# Fitting an antibody to a Ner winged helix-turn-helix protein

An antibody at this site has to cover exposed hydrophobic side chains, satisfy backbone groups in short loops, and accommodate acidic and basic residues lying close together. The target was the Ner winged helix-turn-helix DNA-binding domain-containing protein from Methylobrevis pamukkalensis. All structures and binding effects here were computed and would need confirming by experiment.

Target sequence: MVDMQTKTLTPQIPEKPAERRAWIKFQLELRGTTFTGLAAELGVTLQAVSNTAFGRPNNRVEARLAQEIGVPQAALFSEHFDSNGQRIRALSARRRHVTPSTPTHNVEFPEAC

Starting Fv: VH: QVQLKQSDAELVKPGASVKISCKASGYSFTHFFMHWVKQKPEQGLDWIGYIGFKDGTTKYNEKFKDKVTLTADKSSSTASMHLNSLTSEDSAVYFCKRRYRGLDYWGQGTTLTVSS VL: DILMTQSHKFMSTSVGDRVSITCKASQDVGNFVAWYQQKPGRSPKVLIYSANQRQTGVPDRFTGSGSGTDFTLTISNVQSEDLTDYFCQQDLQLPLTFGVGTKLELK

Folding the sequences together gives this model.
């Protein structure tokens, strides 16, 4: 895929989680499916699909949503990938506690793929 | 596997109403949308609208909103399109379409002929 | 409404040739364009989605390209069964809109 196609897609995918989830839901409806339908096909809960569309890391559900809409997964959920296209490890992003001194950066570690 | 079977061709008089049905079969859930498309001879395709089986949610192309009413019956897995006040401009082939497991499935088409 | 324009209603080609069918959107649609093939008396069949992604089961002689407003379906090594109708469609927003089609004919 050429870089120009990726740049063209970015302005059309909302960056804010709630807006992106609504947009994903709309794109699925245009194509004739739903979060519930995809959840049943994947063997996961509706909540899992909806939360993933909101931005919760879930590689399998993300890939399916991207496939249904017809966009690259890294374009749809760009916050889960680094500049090399490697997936950022979800475990690092899920730490519950933050030391008082400086939890100042997002998790940008490359995913092992 | 998944099949969409549409009702038979119709020959009707101007001013009448008609119902075109589309029955889904195969192993599927009712959590999907059925799309409808119109095709006149030697012309392109016109998207008519869609309907969801779960709650009857509909969207219509503005050009068809006064001509077409979409309905869906979960228990029979059947979507129907009702066209009113038929004219010769309504003569066309009508398709239903759905998506299942990443693939598009189309009905075989229903030919509507409006003739005096 | 987004108008999808296919400038050539008919195109002549020969078996074994390469042919390119064009489609222009009236406004920027990103990569949200699909290409359909339709044989006489049959329902449409999607060939390409997202401008350049082949649908499962579609031969690799079909390739899609373009983004924004200008899109192309290229058929390399044309086969006799490819001599039929092709439509582009935008699926960015409602109403969904199609080009009027391009019919490939034997030269």
């Amino acid at each position: 895929m050429v870089d120009m196609q990726t740049k063209t897609l970015t302005p059309q995918i909302p960056e804010k989680p709630a807006e992106r989830r609504a947009w994903i839901k709309f794109q699925l409806e245009l194509r004739g499916t739903t979060f519930t339908g995809l959840a049943a096909e994947l063997g996961v809960t509706l909540q899992a699909v909806s939360n993933t569309a909101f931005g919760r890391p879930n590689n399998r559900v993300e890939a399916r949503l991207a496939q249904e809409i017809g966009v690259p997964q890294a374009a749809l959920f760009s916050e889960h990938f680094d500049s090399n296209g490697q997936r950022i490890r979800a475990l690092s992003a899920r730490r519950r506690h933050v030391t008082p001194s400086t939890p100042t950066h997002n998790v940008e570690f490359p995913e092992a793929c | 596997q998944v099949q969409l079977k549409q009702s038979d061709a119709e020959l009707v008089k101007p001013g009448a109403s008609v119902k075109i049905s589309c029955k889904a079969s195969g192993y599927s859930f009712t959590h999907f949308f059925m799309h409808w498309v119109k095709q006149k001879p030697e012309q392109g395709l016109d998207w008519i609208g869609y309907i969801g089986f779960k709650d009857g949610t509909t969207k219509y192309n503005e050009k068809f909103k006064d001509k077409v009413t979409l309905t869906a019956d979960k228990s029979s897995s059947t979507a129907s399109m009702h066209l009113n006040s038929l004219t010769s401009e309504d003569s066309a082939v009508y398709f239903c379409k759905r998506r299942y497991r990443g693939l598009d499935y189309w009905g075989q088409g229903t030919t509507l002929t409006v003739s005096s | 409404d987004i108008l999808m324009t296919q400038s050539h209603k008919f195109m002549s080609t020969s078996v074994g040739d390469r042919v390119s069918i064009t489609c222009k959107a009236s406004q920027d649609v990103g990569n949200f364009v699909a290409w359909y093939q339709q044989k006489p008396g049959r329902s449409p069949k999607v060939l390409i989605y997202s401008a350049n992604q082949r649908q499962t089961g579609v031969p690799d002689r079909f390739t899609g390209s373009g983004s924004g407003t200008d899109f192309t379906l290229t058929i390399s090594n044309v086969q006799s069964e490819d001599l039929t109708d092709y439509f582009c469609q935008q699926d960015l927003q409602l109403p969904l809109t199609f080009g009027v089609g391009t019919k490939l004919e034997l030269k």

Numbering is sequential along each chain. Antibody residues are marked VH or VL; unmarked residues belong to the target.

At the outset, VH CDR-H1 lay along the Gly32–Thr34 loop, VL Leu94 and VL Leu96 covered Leu30, and salt bridges joined VH Arg99 to Glu68 and VL Asp91 to Arg31. This Fv was the first working design.

## Step 1

Once VH Phe33→Arg and VL Leu92→Ser were in the sequence, predicted affinity was lower. The phenylalanine had rested against Glu29, Gly32 and Thr34, and the leucine against Gln12. The variant could not be placed reliably, so its contacts are unknown, but both substitutions gave up hydrophobic surface.

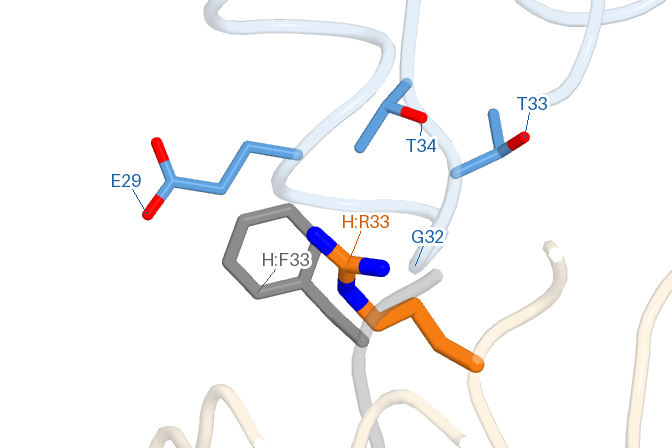
VH Phe33→Arg beside Glu29 and Gly32–Thr34, with the old side chain gray, the new one orange and the target blue. Here and below, any dashes link polar atoms that lie close in one sampled model; the text follows the consensus of the predictions, so the two can differ.

## Step 2

With VH Phe32→Tyr and VH His35→Glu, modelled recognition continued essentially unaltered. The antibody bound differently, however. VH Tyr32 reached Glu29, while VH Glu35 only grazed Phe26 and Leu30, losing the histidine's hydrogen bonds to the backbone of Glu29 and Leu30. Gain and loss may have cancelled, and neither substitution was kept.

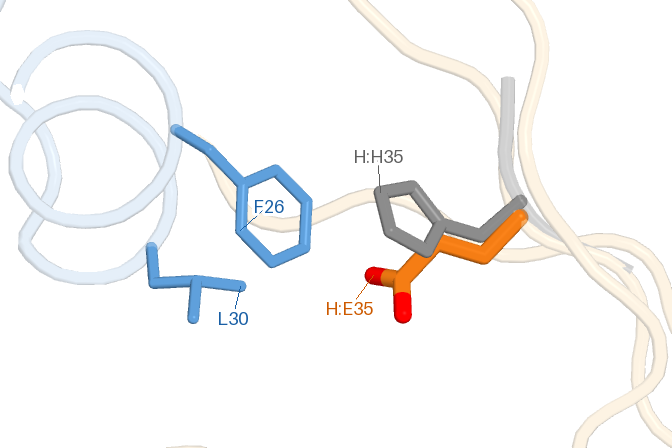
VH His35→Glu near Phe26 and Leu30, with the old binder laid onto the new pose.

## Step 3

The predicted affinity conferred by VL Asp91→Ser and VL Leu92→Ser trailed that of the working design. No dependable complex emerged. Serine could not replace the aspartate's salt bridge to Arg31 and offered less surface to Gln12 than leucine; either loss could have mattered.

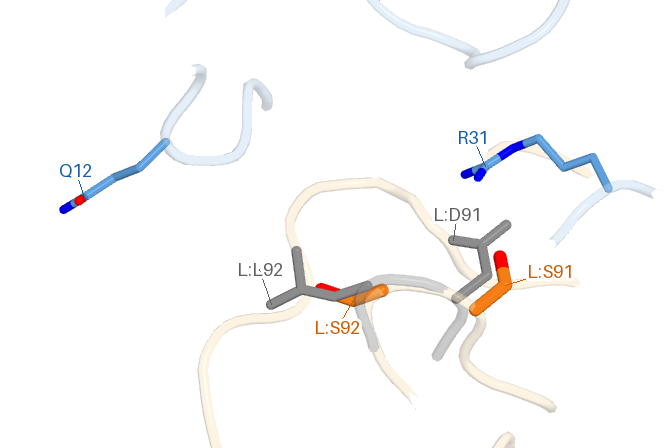
VL Asp91→Ser and VL Leu92→Ser with Gln12 and Arg31.

## Step 4

Judged against the working design, the variant with VH Phe33→Asp, VH Gly102→Asn and VL Leu92→Ser had a looser predicted hold. Its placement was uncertain. The glycine had scarcely met Glu68, whereas the aspartate replaced a well-seated ring and may have faced repulsion from Glu29. VL Leu92→Ser, shared with steps 1 and 3, was also suspect.

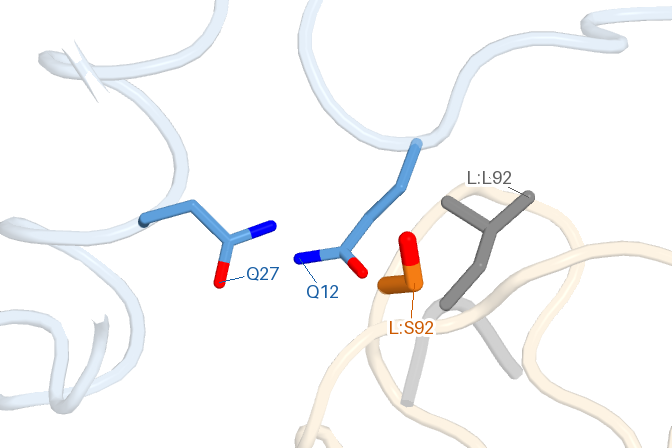
VL Leu92→Ser with Gln12 and Gln27.

## Step 5

When VH Tyr50→Lys, VL Asp91→Thr and VL Leu96→Tyr were made, modelled binding was compromised. These positions had supplied a hydrogen bond to Glu29, the bridge to Arg31 and cover for Leu30, respectively. Lysine might in principle pair with Glu29, but the geometry was too uncertain to show this or to apportion the loss.

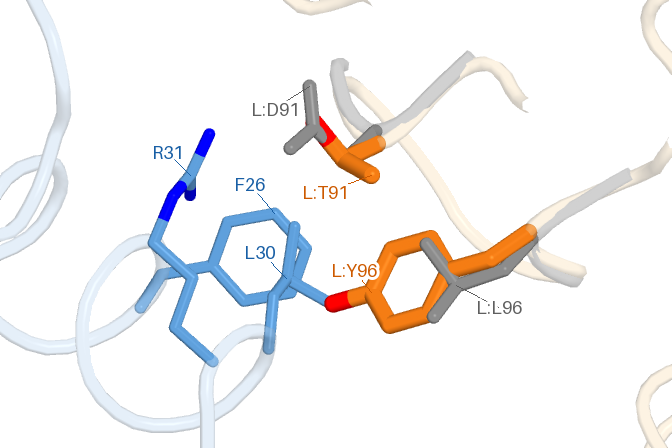
VL Asp91→Thr and VL Leu96→Tyr near Phe26, Leu30 and Arg31, with the variant laid onto the earlier pose.

## Step 6

VH Phe33→Pro with VL Ser50→Tyr was predicted to impair binding. The orientation was unresolved. Proline lacks both the aromatic ring and the amide hydrogen, a plausible problem where the backbone had hydrogen-bonded to Gly32. Tyrosine was also a bulky replacement for a serine bonded to the Gly70 backbone.

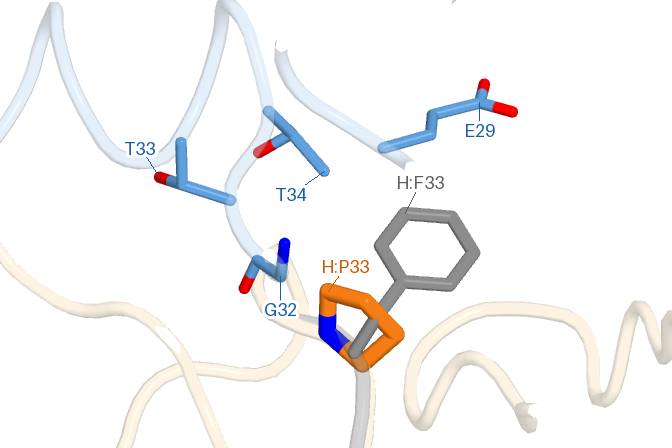
VH Phe33→Pro beside Glu29 and Gly32–Thr34, with the variant laid onto the earlier pose.

## Step 7

Once VH Phe33→Tyr and VL Leu94→Glu were present, computed affinity fell. There was no trustworthy arrangement to inspect. The tyrosine preserved the ring, while the glutamate put charge where leucine had covered Phe26 and Leu30, making it the likelier cause.

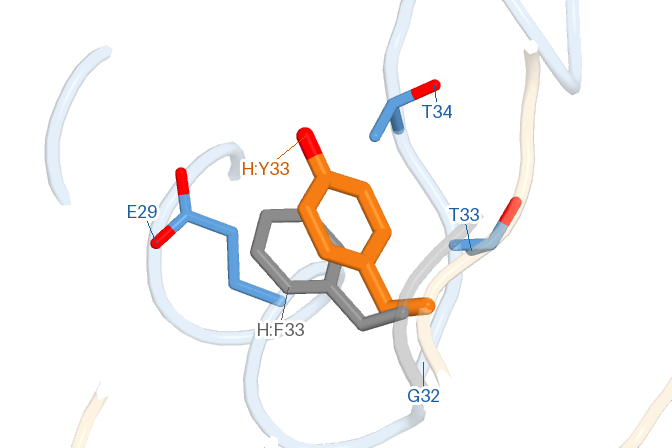
VH Phe33→Tyr beside Glu29 and Gly32–Thr34, with the variant laid onto the earlier pose.

## Step 8

With VH Arg101→Ser and VL Gly30→Tyr, predicted recognition improved. Both original residues had been marginal to the interface. Now the CDR-L1 tyrosine lay against Thr10 and Pro11, proline being a good partner for an aromatic face, and the CDR-H3 serine's backbone hydrogen-bonded to Glu41. VL Phe32 also reached Pro11, and VH Arg99 reached Gly32. Together these apparently outweighed losing the VL Ser50 bond to Gly70 and the VL Leu92 contact with Gln12. This became the working design.

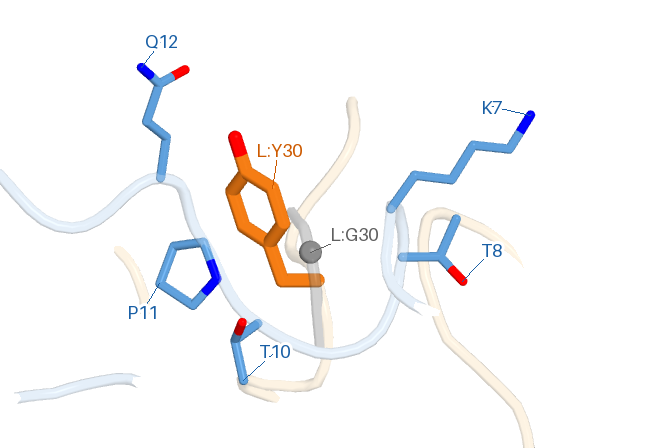
VL Gly30→Tyr alongside Thr8, Thr10, Pro11 and Gln12.

## Step 9

The computed affinity conferred by VH Phe33→Ser and VH Arg99→Glu fell far short of the working design's. No convincing complex formed in the model. One substitution stripped the ring from the Gly32 loop, and the other replaced Glu68's salt-bridge partner with a like charge.

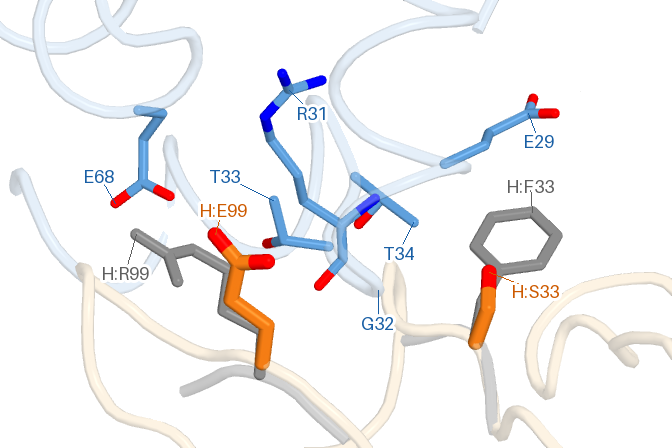
VH Phe33→Ser and VH Arg99→Glu near Glu29, Arg31–Thr34 and Glu68, with the variant laid onto the earlier pose.

## Step 10

Against the working design, the variant with VH Arg99→Gln, VH Gly102→Gln and VL Tyr30→Leu had a looser modelled hold. Its position was ill defined. Neutralizing the arginine forfeited the Glu68 bridge, and leucine offered no flat face to Thr10 and Pro11. The effect of replacing the glycine, which had only skirted Arg64 and Glu68, could not be separated.

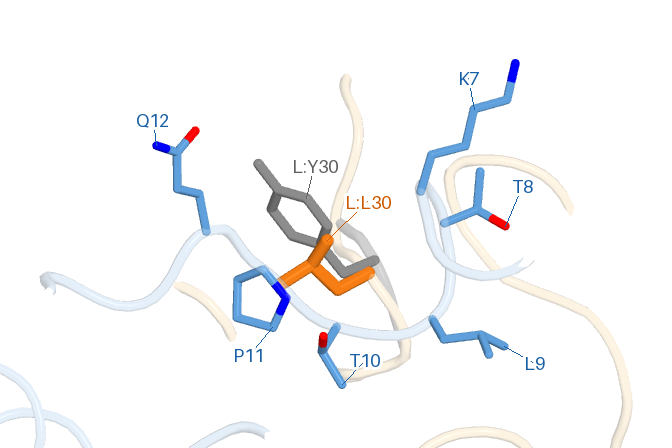
VL Tyr30→Leu alongside Leu9, Thr10 and Pro11, with the variant laid onto the earlier pose.

## Step 11

When VH Phe32→His and VH Ser101→Asp were made, predicted binding suffered. The histidine gained contact with Thr33 and a hydrogen bond to Glu41, more than the phenylalanine had managed. But the aspartate brought a carboxylate close to Glu41, where the serine's backbone had bonded. Repulsion plausibly outweighed the gain.

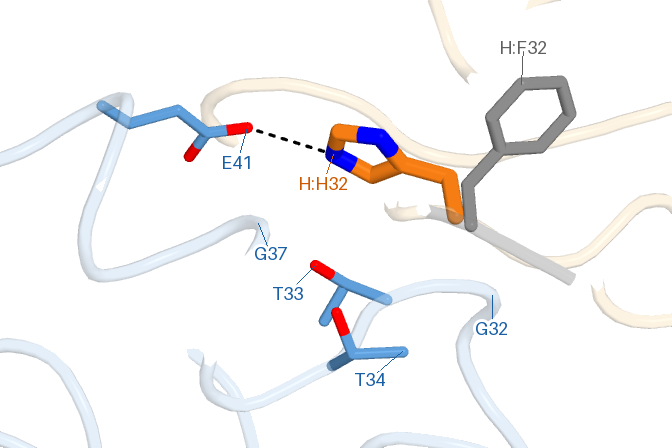
VH Phe32→His beside Gly32–Thr34, Gly37 and Glu41.

## Step 12

VH Gly102→Leu with VH Leu103→Met was predicted to improve binding greatly. Where glycine had offered almost nothing, leucine settled against Arg64, Gln67 and Glu68. Although polar at their tips, these helix residues have aliphatic stems that can support a hydrophobic side chain. VH position 103 made no lasting contact before or after, which points toward the leucine, though an indirect contribution from methionine remained possible. Both were carried forward.

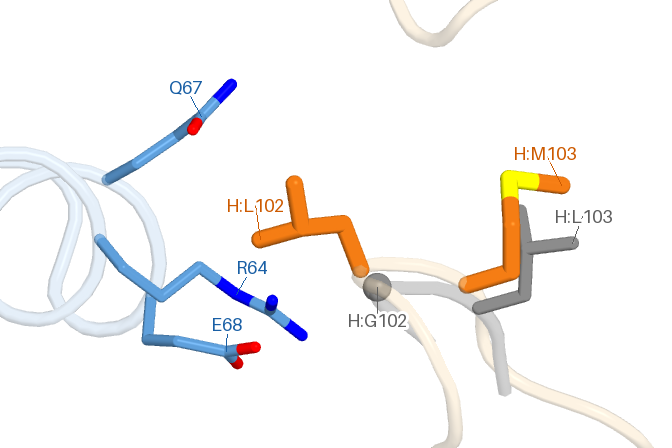
VH Gly102→Leu and VH Leu103→Met with Arg64, Gln67 and Glu68.

## Step 13

Once VH Phe32→Tyr, VH Phe33→Tyr and VL Leu96→Phe were in the sequence, predicted affinity was higher. VH Tyr32, unlike its loosely engaged predecessor, lay against Thr33, Gly37 and Glu41, hydrogen-bonding to Glu41 and the Gly37 backbone. VH Tyr33 kept the old contacts and added Thr33, while VL Phe96 still covered Leu30. Nearby, VH Tyr50 gained Leu30 and VL Tyr30 gained Leu9, although VH His35 lost its Glu29 bond and packing against Leu30, and VL Leu94 left Phe26.

All three substitutions joined the working design, with the credit undivided. The tolerance of VH Tyr33 here strengthened the suspicion against VL Glu94 in step 7.

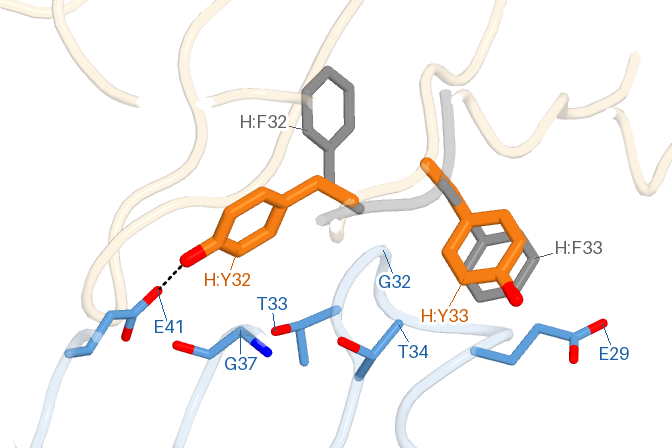
VH Phe32→Tyr and VH Phe33→Tyr along Glu29, Gly32–Thr34, Gly37 and Glu41.

## Step 14

With VH Tyr100→Phe, VH Leu102→Ala and VL Ser50→Lys, modelled recognition deteriorated sharply. The antibody shifted, and alanine lost the leucine's helix contacts. VH Phe100 traded contact with Glu41 for a backbone bond to Arg31, and VL Lys50 leaned on Gly70. VH Arg99 gained a bridge to Glu41 but approached the like-charged Arg64, while the VH Tyr32–Gly37 and VH Ser101–Glu41 bonds disappeared. The new contacts seemed poor compensation.

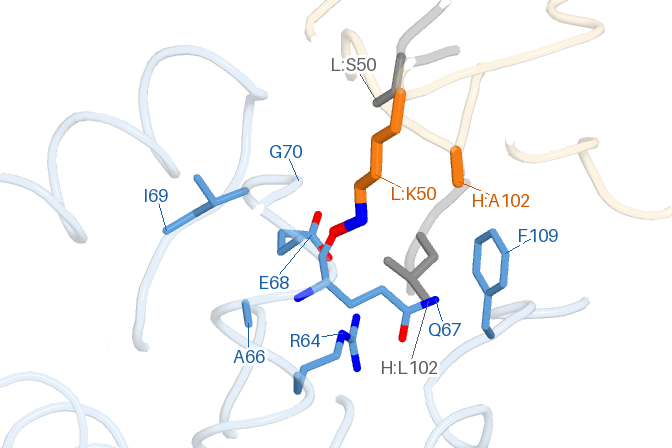
VL Ser50→Lys and VH Leu102→Ala near Arg64, Gln67, Glu68 and Gly70.

## Step 15

The expected affinity conferred by VH Lys54→Glu and VL Phe32→Trp trailed that of the working design. Yet the glutamate made a new hydrogen bond to Thr36, and the tryptophan kept Pro11, exchanged Val71 for Trp23 and bonded to the Ile69 backbone. VH His35 did lose its bond to Leu30, but the contacts did not clearly explain the decline.

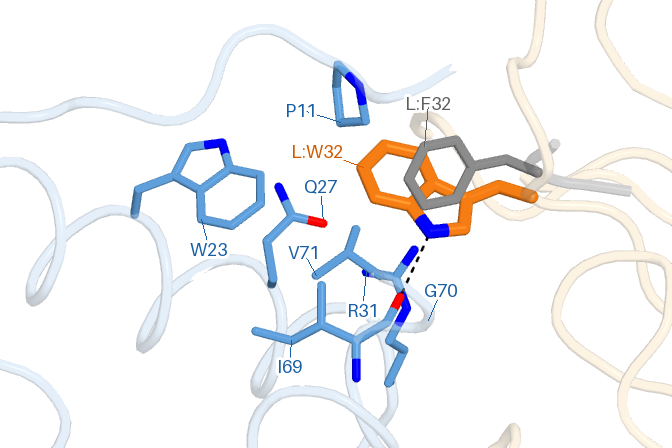
VL Phe32→Trp among Pro11, Trp23, Ile69 and Val71.

## Step 16

Judged against the working design, the VH Tyr33→Glu and VH Tyr100→Lys variant had a far looser predicted hold. It could not be positioned with any certainty. Rings that had rested on the Gly32 loop and Glu41 gave way to flexible, charged chains, and the glutamate may also have been repelled by Glu29.

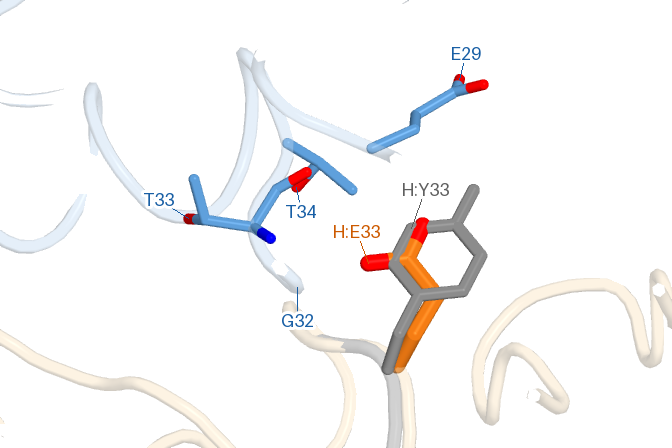
VH Tyr33→Glu beside Glu29 and Gly32–Thr34.

## Step 17

When VH Leu102→Ser and VL Tyr49→Thr were made, computed binding was compromised. Serine lost the contacts with Arg64, Gln67 and Glu68, whereas the VL framework position had no steady contact in either form. As with alanine in step 14, a short side chain apparently could not reach the helix.

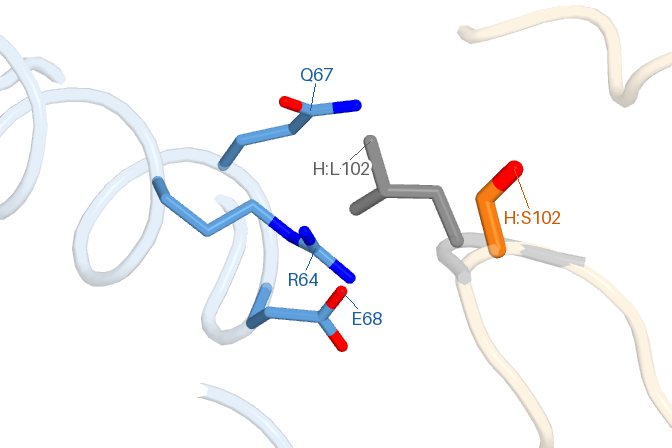
VH Leu102→Ser with Arg64, Gln67 and Glu68.

## The resulting design

The best design was that of step 13, combining the substitutions of steps 8, 12 and 13. It was predicted to bind far better than the starting Fv, with a confidently modelled interface.

Final Fv: VH: QVQLKQSDAELVKPGASVKISCKASGYSFTHYYMHWVKQKPEQGLDWIGYIGFKDGTTKYNEKFKDKVTLTADKSSSTASMHLNSLTSEDSAVYFCKRRYSLMDYWGQGTTLTVSS VL: DILMTQSHKFMSTSVGDRVSITCKASQDVYNFVAWYQQKPGRSPKVLIYSANQRQTGVPDRFTGSGSGTDFTLTISNVQSEDLTDYFCQQDLQLPFTFGVGTKLELK

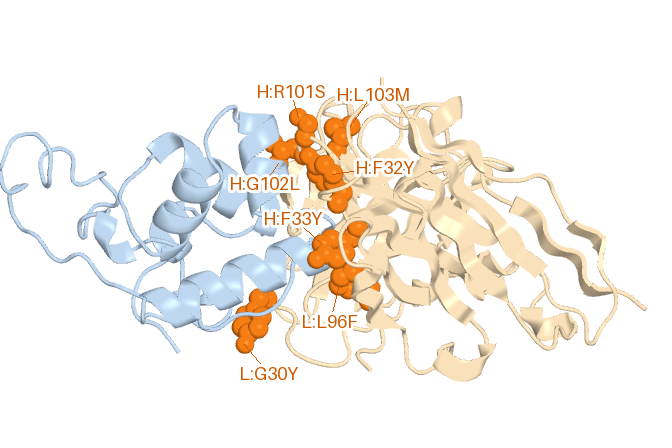
The final complex, with the target pale blue, the binder pale orange and side chains that differ from the start as orange spheres.

## What this target wants

The predictions favored aromatic rings against the target's loops: tyrosine or phenylalanine at VH 33 beside Gly32–Thr34, and tyrosine at VL 30 over Leu9–Pro11. At VH 32 they favored a ring able to hydrogen-bond to Glu41, as tyrosine did. They also favored leucine at VH 102 against the Arg64–Glu68 helix, and hydrophobic cover for Leu30 from VL 94 and VL 96.

The polar partners worth retaining were VH Arg99 for Glu68, VH Tyr50 for Glu29, VH Ser101 for Glu41 and VL Asp91 for Arg31, although that last contact ended as a backbone hydrogen bond.

The predictions disfavored variants with acids at VH 33, 99 or 101, near target glutamates, or with charge at VL 94, a nonaromatic residue at VH 33 or a small one at VH 102. Extra hydrogen bonds alone did not ensure better predicted binding. Since every step combined substitutions, these single-position preferences remain inferences.